Shaping a minibinder against nitrilotriacetate monooxygenase component B

The binder covers a surface of nitrilotriacetate monooxygenase component B, from Actinomycetes, where strands, loops and helices meet. This surface offers methionine and aromatic side chains, exposed backbone and several arginines.

The target sequence is: MSRALAPPSPGALRACMSRFTTGVTVVTYAGEDGPRGATMNSFTSVSADPALVLVSVARRARCHDQLIDSSFCVNILGAEQEPLARLFAGAQGATEPRWATAARVPRLTNPLAWVECEPWQAYDGGDHTLLVGRVTDLGHRDGDALTYAWSRFGTAAESTDGIEHLI

We start from a helical minibinder of 71 residues: HKLTLDELQALIRSGEYTREELRELARQFLRDNYIEDAADGLSDEDIDEMLDIFERDGVAAHLAFFGVAEP

All structures and outcomes here come from a structure prediction model, not from measurement, and real binding may differ. Each round alters the parent sequence, meaning the best design so far.

Round 1 makes E24A in the binder's second helix. Benchmarked against the parent sequence, the variant ranks higher for predicted binding. Neither glutamate nor alanine keeps a contact with the target here. Elsewhere, binder E70 comes to rest against target A38, but the contacts do not show how the substitution helps. E24A is carried forward.

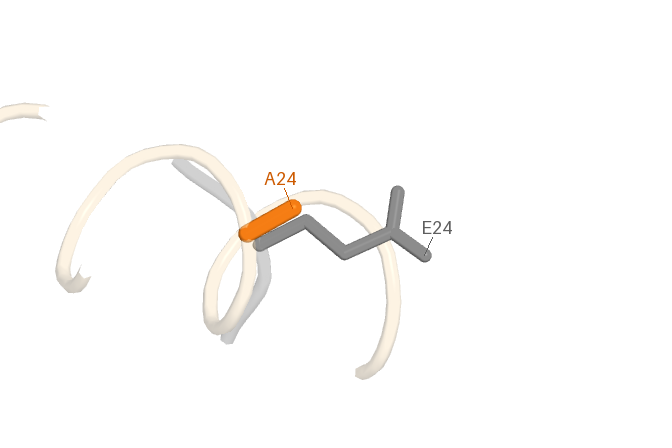
E24A, with the old side chain gray and the new one orange; target residues, blue in close-ups, are too distant to appear here. The close-ups each come from a single predicted structure, whose polar contacts are dashed; the text counts only contacts that most of the models share.

Round 2 makes G41V in a binder loop. The variant's predicted affinity probably sinks below the parent's. Glycine has no lasting contact, and valine only grazes target R60. Nearby, binder D37 trades its backbone hydrogen bond to R60 for a salt bridge. A branched residue may restrict a loop shape that glycine allows.

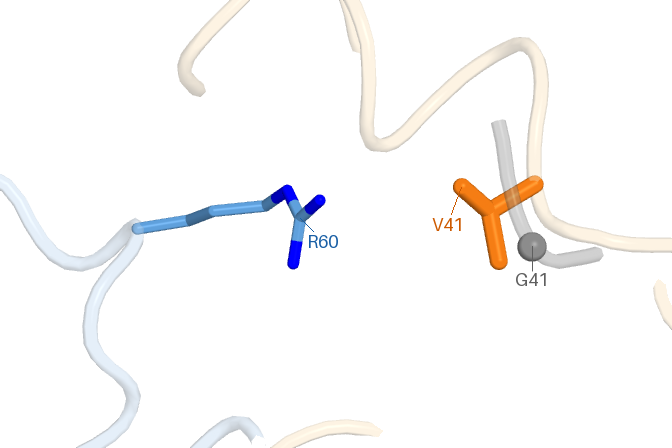
G41V beside target R60.

Round 3 makes L63A in the fourth helix. What it produces, in the model, is far weaker binding. Leucine nestles among target T39, M40, Y148 and F153, whereas the alanine variant cannot be placed reliably. A methyl group is presumably too small to fill this largely hydrophobic patch.

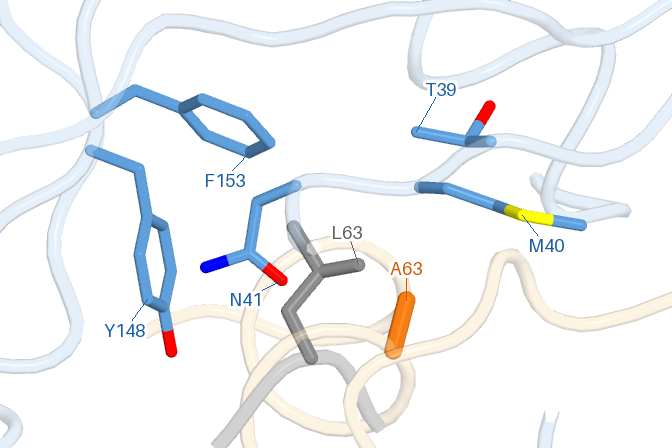
L63A, overlaid on the parent's pose, with target T39, M40, Y148 and F153.

Round 4 makes I35K in the loop after the second helix. It is predicted to be roughly neutral for binding. Isoleucine lies against target R60 and A61 and shares a backbone hydrogen bond with R60. Lysine keeps the R60 contacts, gives up A61, and adds a hydrogen bond to the backbone of target R59 and a salt bridge to target D65. The cost of stripping water from charged groups may cancel the gain. The parent stays unchanged.

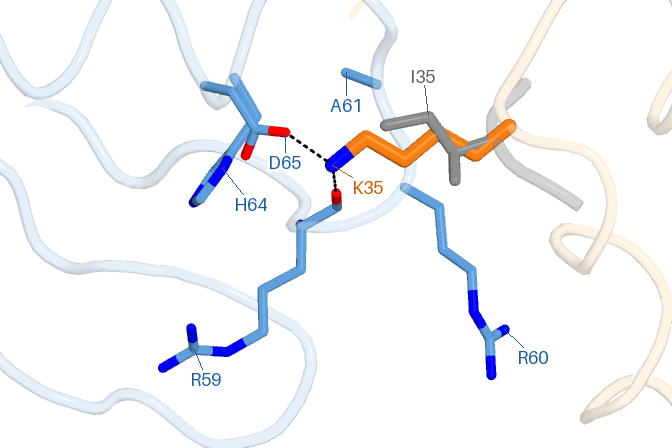
I35K with target R59, R60, A61 and D65.

Round 5 combines D6A, D46E and A69L. Against the parent sequence, the variant ranks far lower for predicted binding. In the parent, binder D6 hydrogen-bonds to the backbone of target Q92, and binder D46 pairs with target R14. Binder A69 bonds backbone to backbone with target T39 and touches target A89. The variant has no dependable bound structure. Leucine might crowd the binder's tail, but we cannot separate the three substitutions.

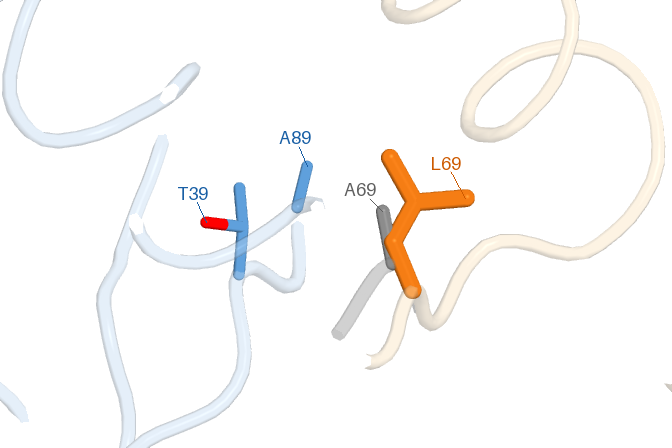
A69L with target T39 and A89.

Round 6 makes D6L in the first helix. The modelled affinity probably falls far below the parent's. Aspartate touches target Q92 and hydrogen-bonds to its backbone; with leucine, the binder's position becomes uncertain. Neither leucine nor the earlier alanine has a side chain able to make that bond, which may matter in both cases.

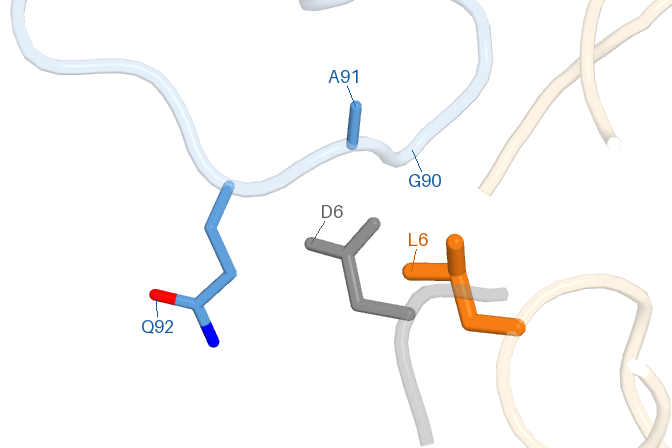
D6L with target G90, A91 and Q92.

Round 7 makes N33D in the second helix. The expected result is much weaker binding. Binder N33 hydrogen-bonds through its backbone to target R62, and the variant yields no trustworthy complex. Aspartate has the same backbone and might seem to suit a nearby arginine, so the contacts leave this loss unexplained.

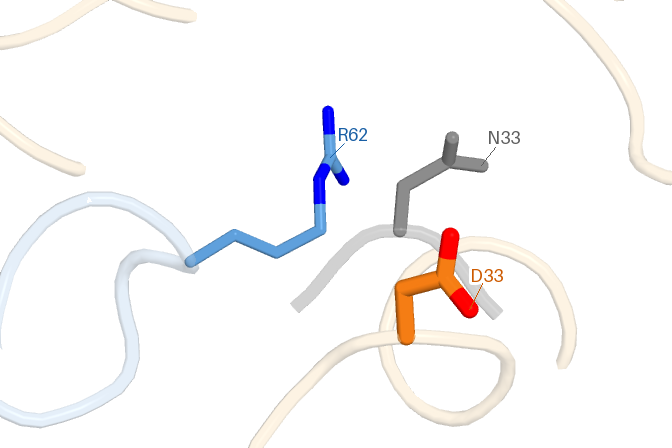
N33D, overlaid on the parent's pose, beside target R62.

Round 8 combines N33Y, I53N and D57T. The set is predicted to be strongly unfavorable for binding. Besides the N33 bond, the parent has I53 against target S151 and D57 in a salt bridge with target R86. The model cannot settle on a placement for the variant. Added bulk, lost hydrophobic surface and lost charge could each contribute.

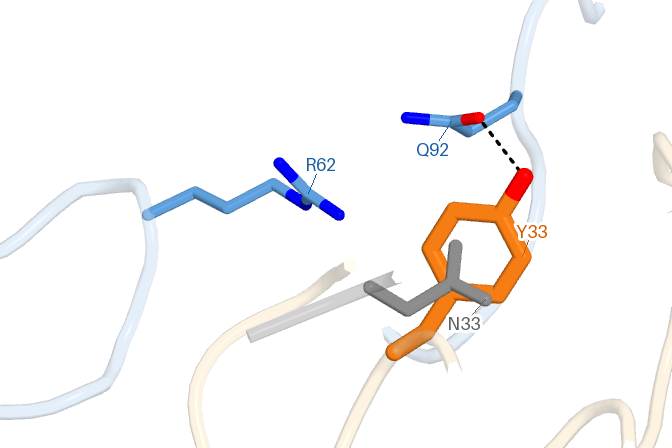
N33Y with target R62 and Q92.

Round 9 makes D37G in the loop after the second helix. Compared with the parent sequence, it ranks lower for computed binding. The backbone hydrogen bond from binder D37 to target R60 disappears, perhaps because glycine loosens the loop. Elsewhere, binder L5 meets target G90 and A91, while binder K2 approaches the similarly charged target R62.

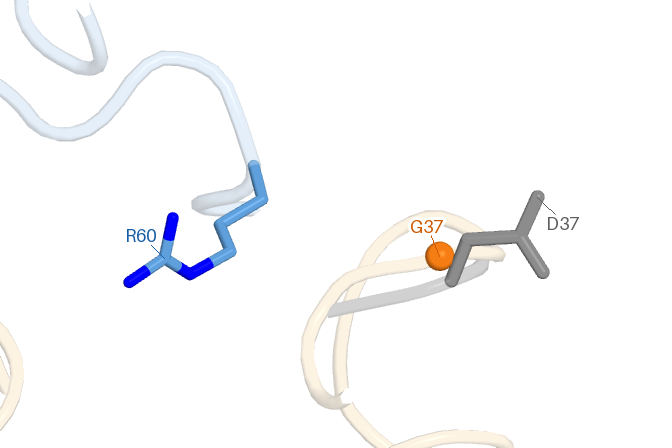
D37G beside target R60.

Round 10 makes D57E in the loop before the fourth helix. Predicted affinity probably drops far below that of the parent sequence. Aspartate pairs with target R86, while the glutamate variant has no reliable placement. Since glutamate keeps the charge but is longer, and the earlier threonine lacks it, this position may need aspartate's particular geometry.

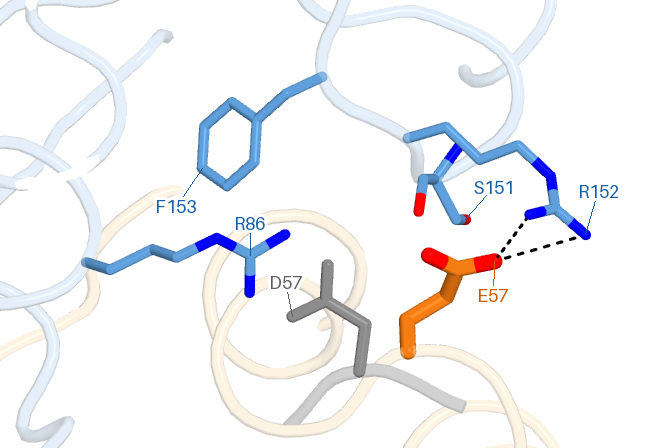
D57E with target R86, S151, R152 and F153.

Round 11 makes A60M in the fourth helix. What the model gives is far weaker binding. The alanine backbone hydrogen-bonds to target Y148, and no convincing complex emerges with methionine. The helix may sit too close to the target to admit a long side chain.

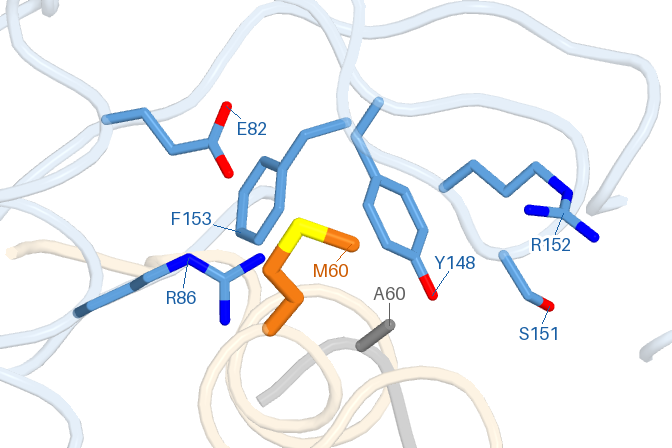
A60M, overlaid on the parent's pose, with target R86, Y148, S151 and F153.

Round 12 makes R56Y in the third helix. It is expected to be highly unfavorable for binding. Binder R56 hydrogen-bonds to the backbone of target S151 and lies along target R152 despite their like charges. The tyrosine variant's binding position is unresolved. A rigid ring may be unable to reproduce arginine's reach and hydrogen bonding.

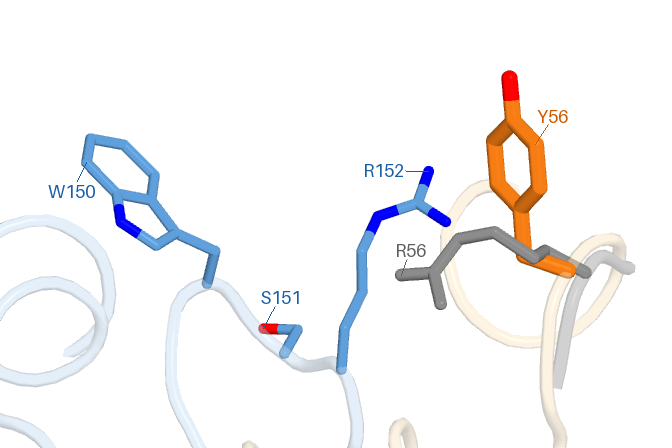
R56Y with target W150, S151 and R152.

Round 13 combines L11A, I35K and M50F. Set against the parent sequence, which still carries only E24A, the variant ranks higher for predicted binding. Binder K35 again adds bonds to target R59 and D65, and binder K2 moves near target R62. Binder positions 11 and 50 have no persistent target contact before or after. Because I35K alone is about neutral, the gain seems to need at least one of its companions, possibly through the binder's internal packing. All three are carried forward.

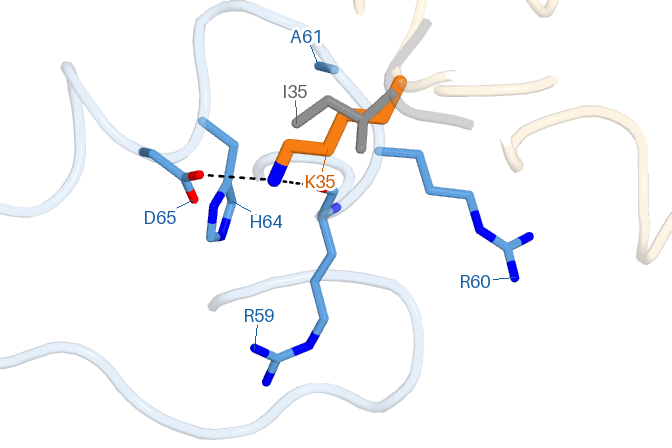
I35K in the triple variant, with target R59, R60, A61 and D65.

Round 14 makes K2I near the binder's amino terminus. The predicted affinity probably stays level with the parent's. Lysine sits near the positive target R62, and isoleucine makes no stable contact. Any repulsion relieved is apparently small, and K2 stays.

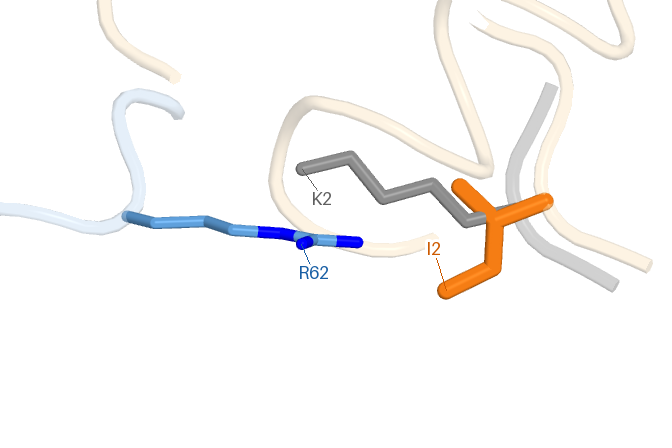
K2I beside target R62.

Round 15 makes E49P in the third helix. What it produces is weaker predicted binding. Glutamate forms a salt bridge with target R14, and proline offers no contact in its place. Proline also lacks the amide hydrogen used in helical bonding, so both lost charge and helix strain are plausible causes.

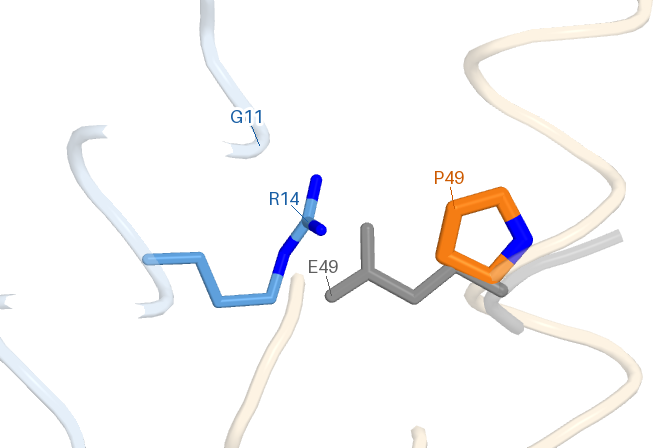
E49P with target G11 and R14.

Round 16 makes H62Q in the fourth helix. It is predicted to be favorable for binding. Histidine has no consistent target contact, while glutamine just brushes target A89, and binder D6 stops resting against target Q92. These small shifts do not clearly explain the gain. H62Q is kept.

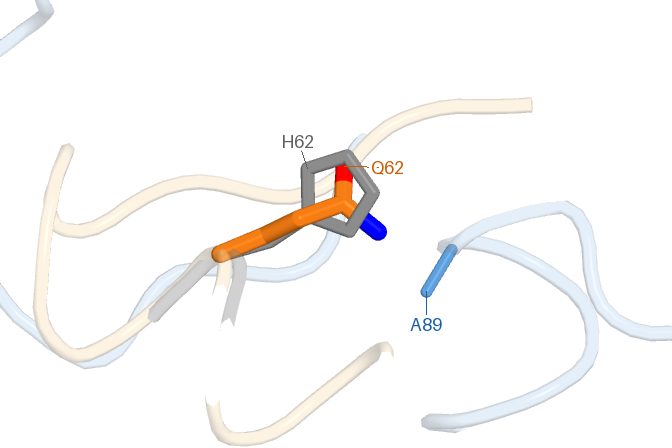
H62Q beside target A89.

The best design overall carries L11A, E24A, I35K, M50F and H62Q. It ranks far above the start for predicted binding, and its interface is modelled with confidence.

Its sequence is: HKLTLDELQAAIRSGEYTREELRALARQFLRDNYKEDAADGLSDEDIDEFLDIFERDGVAAQLAFFGVAEP

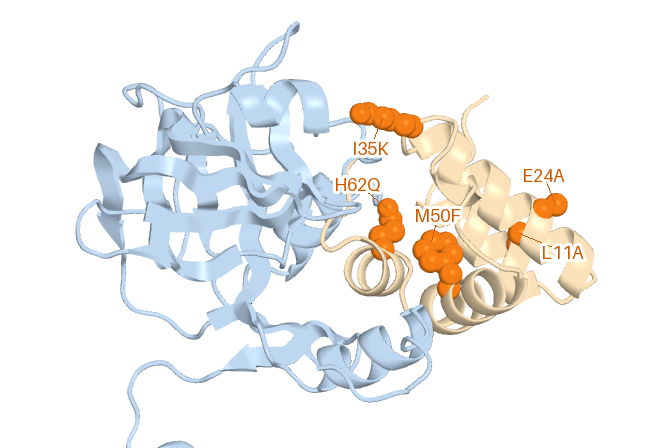
The final complex, with the target pale blue, the binder pale orange and side chains that differ from the start as orange spheres.

For this target, the predictions favor a bulky hydrophobic residue at binder position 63, where leucine meets target M40, Y148 and F153, and a small one at binder position 60. They favor acidic side chains facing the target's arginines: aspartate at 57 for R86, and glutamate at 49 for R14, which binder D46 also engages. They prefer arginine at binder position 56, reaching the backbone of target S151. The binder's tail bonds to the backbone of target T39 and N41, and binder K35 pairs with target D65, though that lysine brings no predicted gain alone.

Binder D6 and N33 are best retained, although neither appears among the final contacts. The predictions also argue against proline at binder position 49, a longer acid at 57, and disturbing binder D37 or G41 in the loop beside target R60. Every predicted gain involves positions with little or no target contact, so those deserve exploring while the main contacts are preserved.